Nanobody Variants Against an S24 Family Peptidase

The surface covered by this nanobody lay toward the C-terminal end of its target, an S24 family peptidase from Alphaproteobacteria. There, strands, loops and a short helical turn brought hydrophobic side chains together with several acidic ones. All structures and effects on binding described here came from computational prediction, and none was measured in a laboratory.

Target sequence, possibly a single domain of the protein: MHNADIRQRLDRMIRDRGSDYASLSRIIGRNPAYIQQFIKRGVPRRLSELDRKRLAQHFGIPESQLGAPESAPARPPAESLLPSSISYPSPQSALAIPFLDVGASAGDGTDPDSEKHTAALLFEPRYARTLASANPTALSAITVTGDSMFPTLSDGDQIIVDTADSARLRDGIYVIRVDGALLVKRLSLHPATRRLSIRSDNSSYPSYDNVDPADVEIIGRVRWVGRTLT

Starting nanobody: QVQLVESGGALVQPGGSLRLSCAASGFIVRLKPLRWYRQAPGKEREWVATIYRGGGDTAYEDSVKGRFTISRDDARNTVYLQMNSLKPEDTAVYYCAKRYFRMKTGEGLTSWGQGTQVTVSS

The predicted pose of the binder on its target:
């Protein structure tokens, strides 16, 4: 591309956008006379690669309009190792994991407006999907009561349970129903006999071995714990 | 309270078909194996079919394979036994059953329904 054509094009772009030479020179990090000398006096005879890039970025045009080869590899500008801005996902992308109503003893007494606890844990959907074996809509939250899983779980901890992860047992922490009550226990499955061990992490609580898995109602696998620290 | 209620038993001719239902309450049928048993007059109760938790894997006693199908409706909390090509030897009281674990004793136990009579005769 002929240098005179580049100078004329640049001058036209400056004029069309209402810029001035000195302001443009400062924007690209040069002395205030730089752009005028280039356009009016032909000094320097060519734009440096860096000056050409900065001008192209400023005007939002390809470098080829300022004399760069069209096949030149796109080299990203050097960037700070510390981001100057962070883009956050929008709130409408959050996935809600509802709390199970585990204390719904049929206290339908005189409360006409029984205040349903509709609380939920809100997660970024990609993270929520890492907790689910299949569909994150099968995730539920429970508040832990008691200390049978201490020190792994404490009273007041919030746990996320995958209710779709109850069909094929693996070693892990599960919510089970026994004698009408929900319990949190560590289950392990013997690979040869397929018999279940039911254990509390707190050694003050009983354990059960050689349990037939068919005897136990398994609600789901615990995949996450959250704890408020003091 | 856990309850299992069988229904659908009837008198049918050989080669006929019948569908038994087991309506469950007090537990979620998808979360436990359920089994059908039958008891012919003067005989011991025998296993017929099982539907396993979750994905619905099934197993059958050899004499009913290909003729009987166990299935589950999660929305109705009900297990079915579809019986086709019925034979006189299928005449029995049919029971659905589940196992449960009693924490106090550490024992596995069986909960039975009342049963429903199936009679296959010409």
């Amino acid at each position: 591309m002929h240098n005179a054509d580049i100078r004329q094009r640049l001058d036209r772009m400056i004029r069309d956008r209402g810029s001035d030479y000195a302001s443009l020179s400062r924007i690209i990090g040069r002395n205030p006379a730089y752009i005028q000398q280039f356009i009016k006096r032909g000094v320097p005879r060519r734009l440096s690669e860096l000056d050409r890039k900065r001008l192209a970025q400023h005007f939002g045009i390809p470098e080829s309009q300022l004399g760069a080869p069209e096949s030149a590899p796109a080299r990203p500008p050097a960037e700070s190792l510390l981001p100057s801005s962070i883009s956050y996902p929008s709130p409408q992308s959050a996935l809600a994991i509802p709390f199970l109503d585990v204390g719904a003893s049929a206290g339908d007494g005189t409360d006409p407006d029984s205040e349903k606890h509709t609380a939920a844990l809100l997660f970024e959907p990609r993270y929520a999907r890492t907790l689910a074996s299949a569909n994150p809509t099968a995730l539920s939250a429970i508040t832990v009561t008691g200390d049978s899983m201490f020190p792994t779980l404490s009273d007041g901890d919030q746990i996320i349970v995958d209710t779709a992860d109850s069909a094929r047992l693996r070693d892990g922490i599960y919510v089970i129903r026994v004698d009408g009550a929900l319990l949190v226990k560590r289950l392990s499955l013997h690979p040869a006999t397929r018999r279940l061990s039911i254990r509390s992490d707190n050694s003050s609580y009983p354990s059960y071995d050689n349990v037939d898995p068919a005897d136990v109602e398994i609600i789901g696998r615990v995949r996450w714990v959250g704890r408020t620290l003091t | 309270q856990v309850q299992l209620v069988e229904s659908g038993g009837a008198l049918v001719q050989p080669g006929g078909s019948l569908r038994l239902s087991c309506a469950a309450s007090g537990f979620i049928v998808r979360l436990k194996p359920l089994r059908w048993y039958r008891q012919a007059p003067g005989k011991e109760r025998e296993w017929v079919a099982t539907i396993y938790r979750g994905g619905g894997d099934t197993a059958y006693e050899d004499s009913v394979k290909g003729r009987f199908t166990i299935s589950r409706d999660d929305a109705r909390n009900t297990v079915y036994l579809q019986m086709n090509s019925l034979k006189p030897e299928d005449t029995a009281v049919y029971y659905c059953a589940k196992r449960y674990f009693r924490m106090k004793t550490g024992e596995g136990l069986t909960s039975w329904g009342q049963g429903t009579q199936v009679t296959v005769s010409s």

In the starting model, all three binding loops reached the target. In CDR1, Leu31 rested against target Glu217 and Ile219, Lys32 hydrogen-bonded to the backbone of target Ala214 and Asp215, and Pro33 lay on Ala214. In CDR2, Arg53 bonded to the backbone of target Pro213 and Val216. In CDR3, Arg99 formed a salt bridge with target Asp215, while Phe101 and Met103 covered a hydrophobic patch around target Tyr208.

Each design was made from the best one so far, called the working design, and compared with it. Numbering runs sequentially along each chain and follows no antibody scheme.

1. Relative to the starting nanobody, Gly108→Ser made a better predicted binder. Glycine at this CDR3 position had only grazed target Asp215, whereas serine sat against it and formed a hydrogen bond. A small hydroxyl group suits a carboxylate, which probably explained the gain. Elsewhere, binder Met103 added contacts with target Leu183 and Lys185, and binder Arg99 lost its packing against Asp215 but kept the salt bridge. This became the working design.

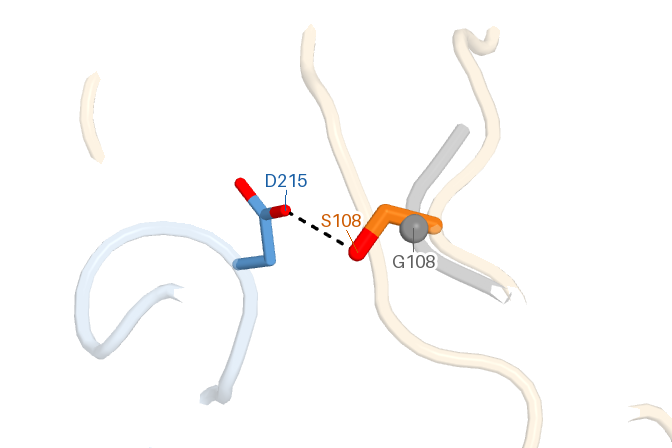
Gly108→Ser beside target Asp215, with the old residue in gray, the new side chain in orange and target residues in blue. In every panel, a dashed line is a polar contact in that particular model; the text follows the consensus of the predictions, so the two can differ.

2. The edit Phe101→Arg greatly weakened predicted affinity. The CDR3 phenylalanine had nestled among target Ile198, Tyr208, Val211 and Asp215, with a hydrogen bond from its backbone to that of Asp215. With arginine, the binder could not be placed reliably, so no new contacts could be read. A charged group was probably a poor substitute for a ring in such nonpolar surroundings.

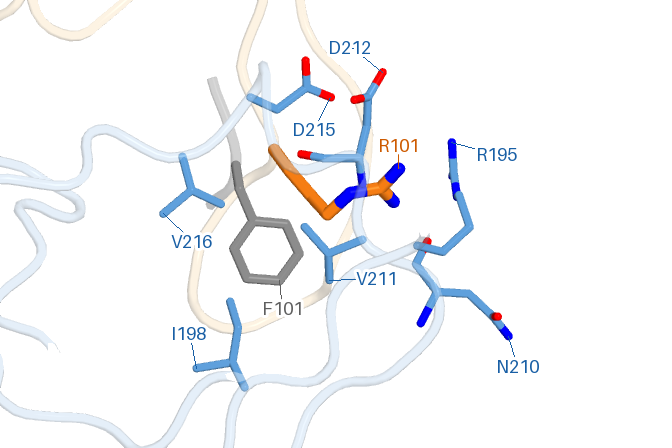
Phe101→Arg, overlaid on the working design's pose, near target Ile198, Val211, Asp212 and Asp215.

3. Consider Gly26→Trp with Lys32→Trp, both in CDR1, which worsened modelled binding. Gly26 had brushed target Arg177 and Glu217, and Trp26 found no lasting partner. Trp32 lay against target Asp215, Val216 and Glu217 but lacked lysine's hydrogen bonds to the target backbone. Binder Ile28 and Leu31 also lost contacts with Glu217, although Arg53 gained one with target Ile218. The lost hydrogen bonds may have outweighed the added packing, but neither edit could be blamed alone.

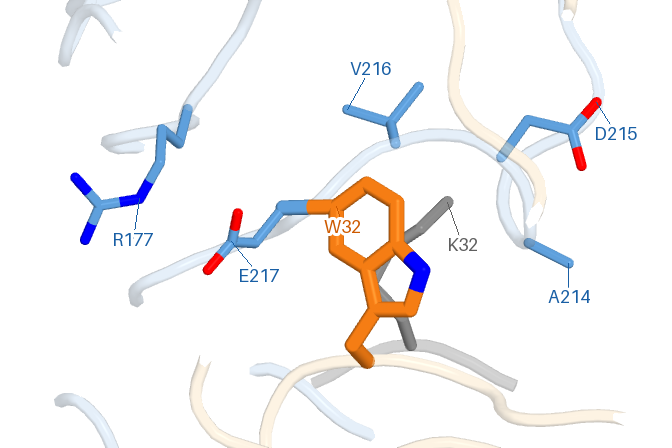
Lys32→Trp with target Ala214, Asp215, Val216 and Glu217.

4. The binder was altered by Gly106→Met, and its predicted grip was thereby much loosened. This CDR3 glycine had hardly touched target Tyr208, and the variant gave no trustworthy pose. So slight a contact did not explain the loss. The loop may have needed a backbone shape that glycine allows, or lacked room for a long side chain.

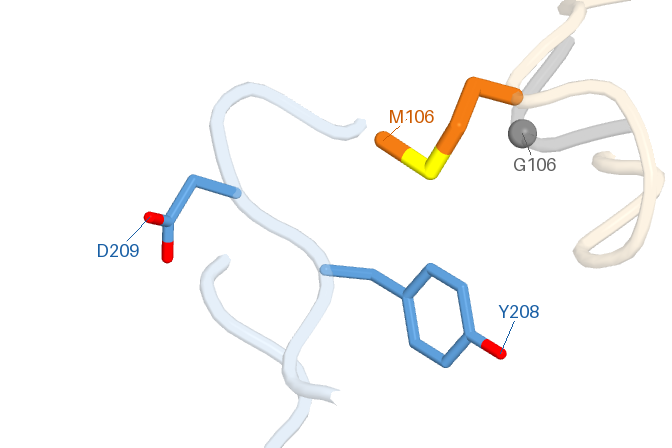
Gly106→Met near target Tyr208 and Asp209.

5. Phe101→Lys appeared, in the prediction, to impair binding severely. No dependable arrangement of the complex emerged. Lysine has a stretch of hydrocarbon, but it is flexible and ends in a charge, so it presumably could not replace a flat ring against target Ile198, Tyr208 and Val211.

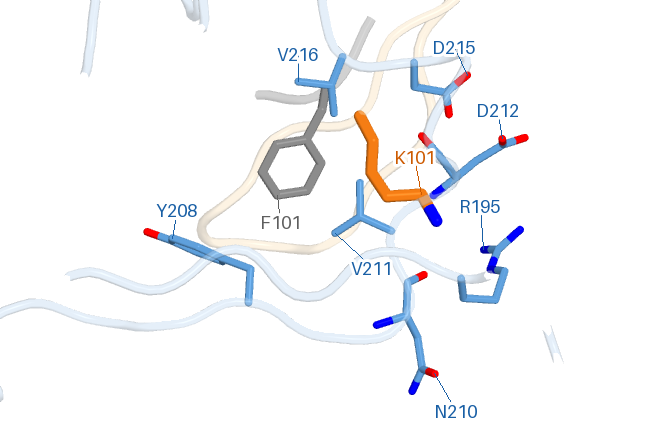
Phe101→Lys, overlaid on the working design's pose, near target Tyr208, Val211 and Asp215.

6. The modelled interface after Arg99→Lys was plausibly far less stable. Arginine had reached from CDR3 to form a salt bridge with target Asp215, and with lysine the binder's placement became uncertain. Keeping the positive charge was evidently not enough. Arginine's longer reach and its flat, hydrogen-bonding guanidinium group may both have mattered.

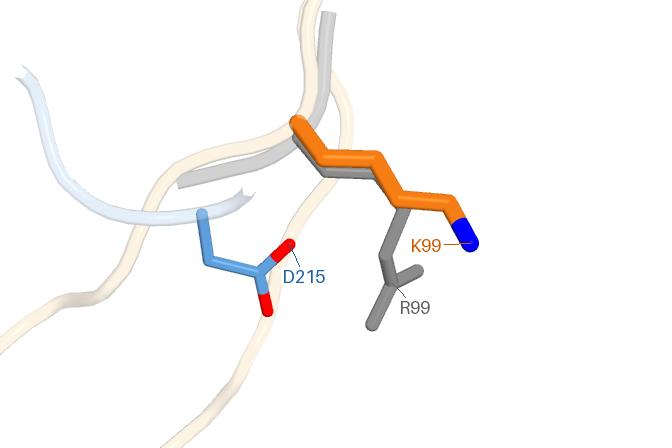
Arg99→Lys beside target Asp215.

7. Relative to the working design, Pro33→Trp with Ser108→Thr made a much poorer predicted binder. Pro33 in CDR1 had lain on target Ala214, and Ser108 had bonded to target Asp215, but the variant had no reliable pose. Tryptophan may have crowded the target's helical turn, or threonine's extra methyl may have misdirected its hydroxyl. The pairing left the two effects inseparable.

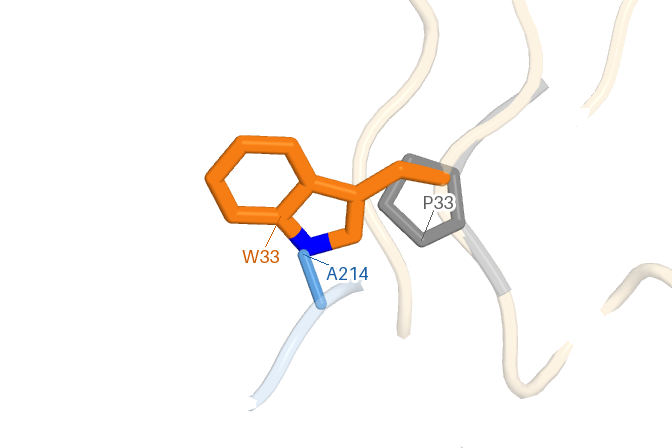
Pro33→Trp, overlaid on the working design's pose, beside target Ala214.

8. The edit Phe101→Ser sharply lowered computed affinity. The model could not settle on a bound position. Serine is uncharged, so unwanted charge could not be the whole explanation at this site. Taken with the arginine and lysine variants, the result suggested that the target's hydrophobic patch needed a broad nonpolar surface to cover it.

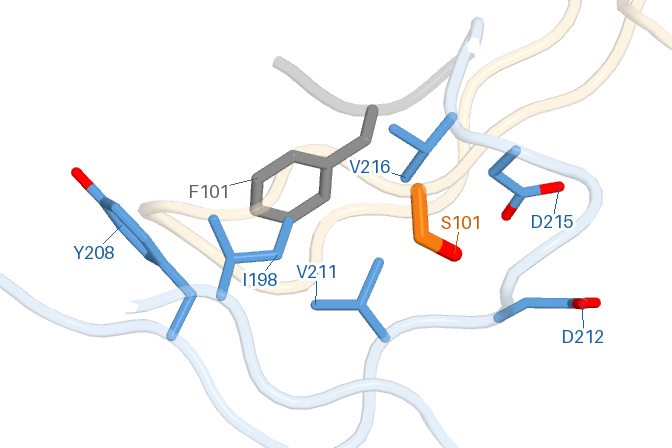
Phe101→Ser, overlaid on the working design's pose, near target Ile198, Tyr208 and Val211.

9. Consider Met103→Ile, which made predicted binding far worse. The CDR3 methionine had touched target Val178, Leu183, Lys185 and Tyr208, and its backbone had hydrogen-bonded to Tyr208. The isoleucine variant could not be positioned with confidence. Both residues are hydrophobic, so shape was the likelier cause: methionine is long and pliable, while isoleucine branches close to the backbone.

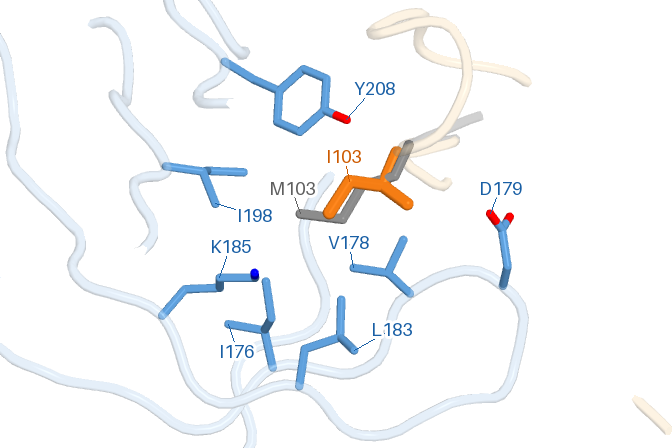
Met103→Ile among target Val178, Leu183, Lys185 and Tyr208.

10. The binder was altered by Ser108→Arg, which greatly loosened its expected grip. Serine had fitted closely against target Asp215 and hydrogen-bonded to it, whereas arginine left no credible pose. A positive charge beside an aspartate looks attractive, but the side chain was probably too large for the space, and binder Arg99 already paired with that carboxylate.

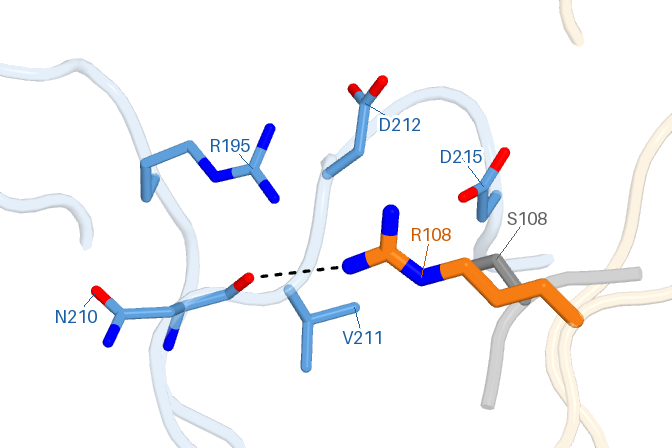
Ser108→Arg near target Arg195, Asp212 and Asp215.

11. Arg99→Tyr appeared to impair modelled binding badly. The prediction offered no firm placement from which to read contacts. A neutral phenol cannot reproduce the salt bridge to target Asp215, and its rigid ring may also have fitted poorly. Alongside the lysine result, this suggested that both charge and geometry counted here.

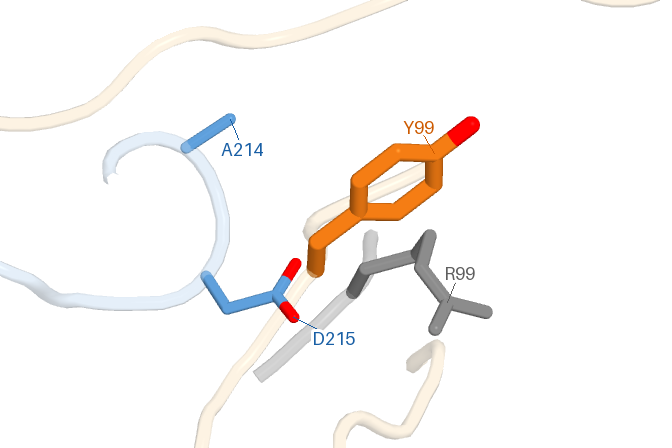
Arg99→Tyr beside target Ala214 and Asp215.

12. The computed interface after Phe101→Trp and Arg102→Ser was plausibly more stable. Trp101 kept phenylalanine's contacts and also reached target Val178, as suits a larger aromatic ring. Next along CDR3, Ser102 replaced arginine's salt bridge to target Asp179 with a hydrogen bond, and the backbones of binder Met103 and Lys104 gained bonds to that same aspartate. In exchange, Met103 lost its contact with target Lys185 and its bond to Tyr208, and binder Ile28 lost its bond to target Glu217. Fuller coverage of the patch, a closer fit around Asp179, or both may have helped. The edits were carried forward together in the new working design.

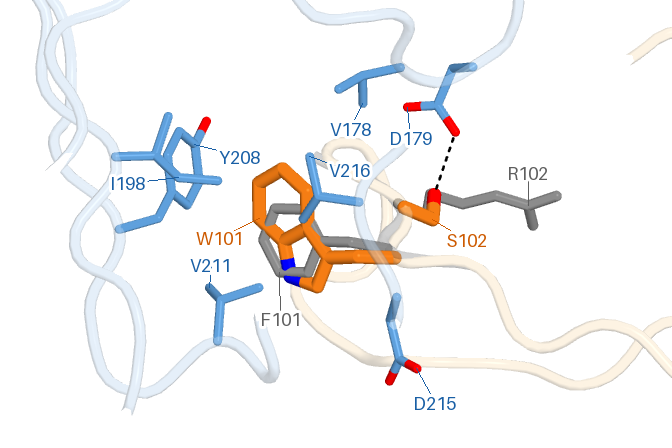
Phe101→Trp and Arg102→Ser with target Val178, Asp179, Ile198, Tyr208 and Val211.

13. Relative to the working design, Leu31→Ile with Arg99→Thr made a poorer predicted binder. Ile31 in CDR1 only skimmed target Glu217, Ile218 and Ile219, where leucine had packed against Glu217 and Ile219. Thr99 touched target Asp215 without a salt bridge, and binder Arg35 formed one instead. That replacement may explain why the loss was milder than with lysine or tyrosine at position 99, although the working design had also changed. Either edit could have contributed to the decline.

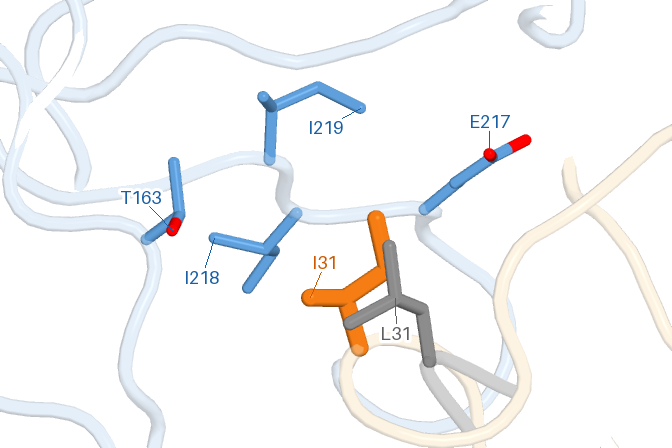
Leu31→Ile near target Thr163, Glu217, Ile218 and Ile219.

14. The edit Lys32→Asn greatly improved predicted affinity. Lysine had bonded to the backbone of target Ala214 and Asp215 while merely leaning on Glu217. Asparagine gave up those bonds, stayed against Glu217 and hydrogen-bonded to it, and the backbone of binder Ile28 regained its own bond to that residue. The shorter, neutral amide seemed to seat CDR1 better, even at the cost of a positive charge near an acid. This became the working design.

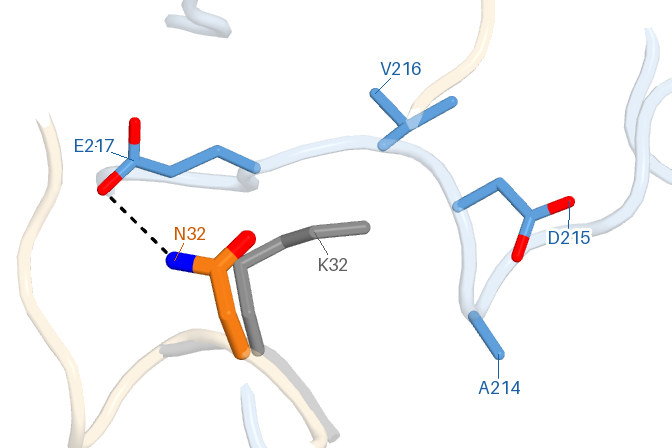
Lys32→Asn with target Ala214, Asp215, Val216 and Glu217.

15. Consider Asn32→Asp, which made computed binding much worse. Aspartate still touched target Glu217, but the hydrogen bond gave way to two negative charges at close range. The binder shifted, its Leu31 parting from Glu217 and its Lys104 losing packing against target Asp179, while its Arg53 met target Ile218. Because asparagine and aspartate are nearly the same size, repulsion and the missing hydrogen-bond donor were the likely causes.

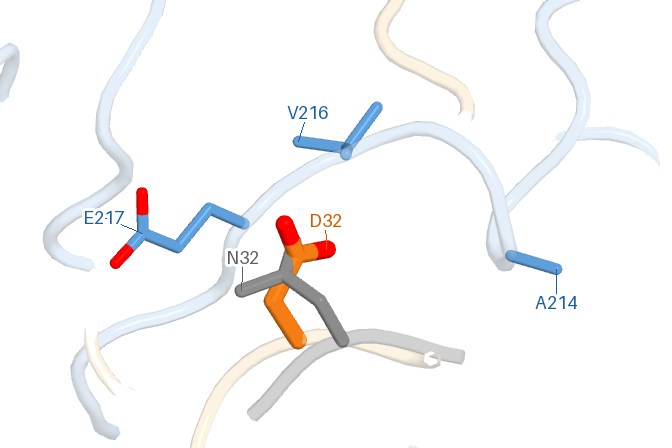
Asn32→Asp near target Ala214, Val216 and Glu217.

16. The binder was altered by Tyr100→Phe and Ser108→Met, both in CDR3, and its modelled grip was much loosened. Position 100 made only glancing contact with target Asp215 before and after. Met108 lost serine's hydrogen bond and close fit to that residue. A new salt bridge from binder Arg99 to target Asp212 and a contact from Trp101 to target Val216 did not compensate. Losing serine was the more visible explanation, though a role for the tyrosine hydroxyl could not be excluded.

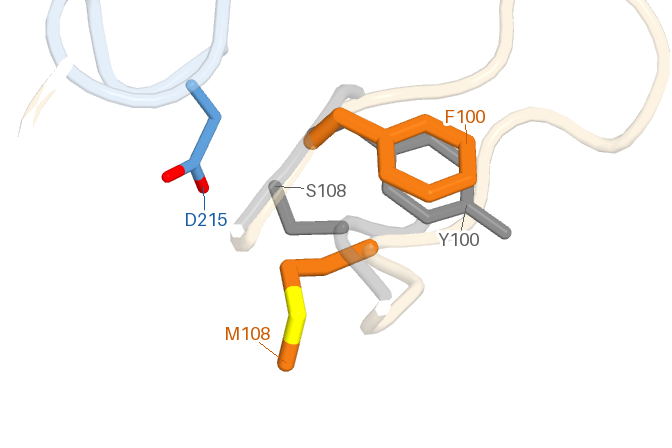
Ser108→Met and Tyr100→Phe around target Asp215.

17. Arg53→Phe appeared to impair predicted binding heavily. The CDR2 arginine had hydrogen-bonded to the backbone of target Pro213 and Val216, which a phenyl ring cannot do. Phenylalanine instead lay against target Leu169 and Ile218, and the binder moved. Its Leu31 gained contacts with target Thr163 and Ile218, and its Arg35 paired with target Asp215, but its Ile28, Leu31 and Asn32 each lost an interaction with target Glu217. Arginine's directional bonds had probably helped keep the neighboring loop aligned.

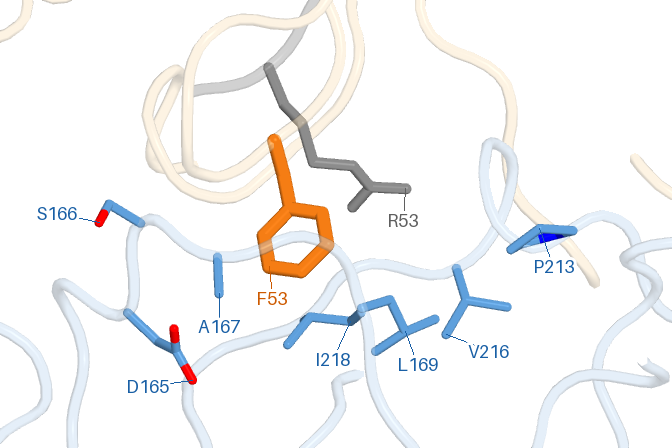
Arg53→Phe near target Leu169, Pro213, Val216 and Ile218.

The best overall was design 14, which carried Lys32→Asn, Phe101→Trp, Arg102→Ser and Gly108→Ser. It was predicted to bind far better than the starting nanobody, and its interface was modelled with confidence.

Final sequence: QVQLVESGGALVQPGGSLRLSCAASGFIVRLNPLRWYRQAPGKEREWVATIYRGGGDTAYEDSVKGRFTISRDDARNTVYLQMNSLKPEDTAVYYCAKRYWSMKTGESLTSWGQGTQVTVSS

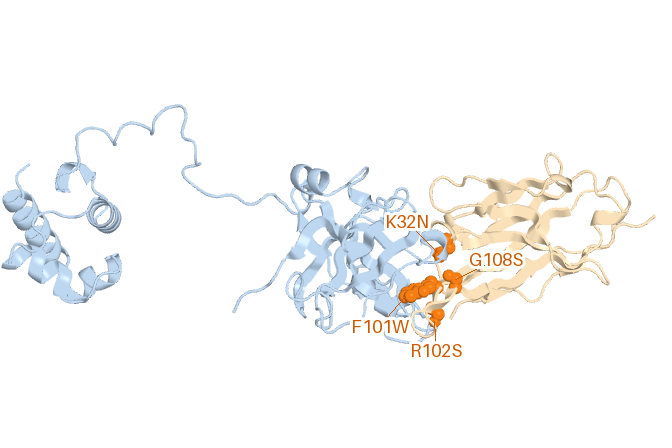
The whole final complex, with the target in pale blue, the binder in pale orange and the side chains that differ from the start as orange spheres.

The predictions favored a binder that covered the target's hydrophobic patch and met the nearby acids with closely fitted polar groups. Over target Val178, Leu183, Ile198, Tyr208 and Val211, that meant an aromatic ring at binder position 101 and a flexible methionine at 103. Tryptophan at 101 did best in company with Ser102, which joined the adjacent backbone in bonding to target Asp179. Target Asp215 was best served by arginine at 99 and serine at 108, and target Glu217 by asparagine at 32, supported by binder Leu31 and the backbone of Ile28. Binder Arg53 and Pro33 completed the fit around the target's helical turn.

The predictions disfavored charged or small residues at 101, early branching at 103, long side chains at 106 or 108, a negative charge at 32, and every replacement tried for Arg53 or Arg99. On this surface, matching charge or hydrophobicity alone seemed insufficient, and a side chain also needed suitable length, shape and hydrogen-bonding geometry.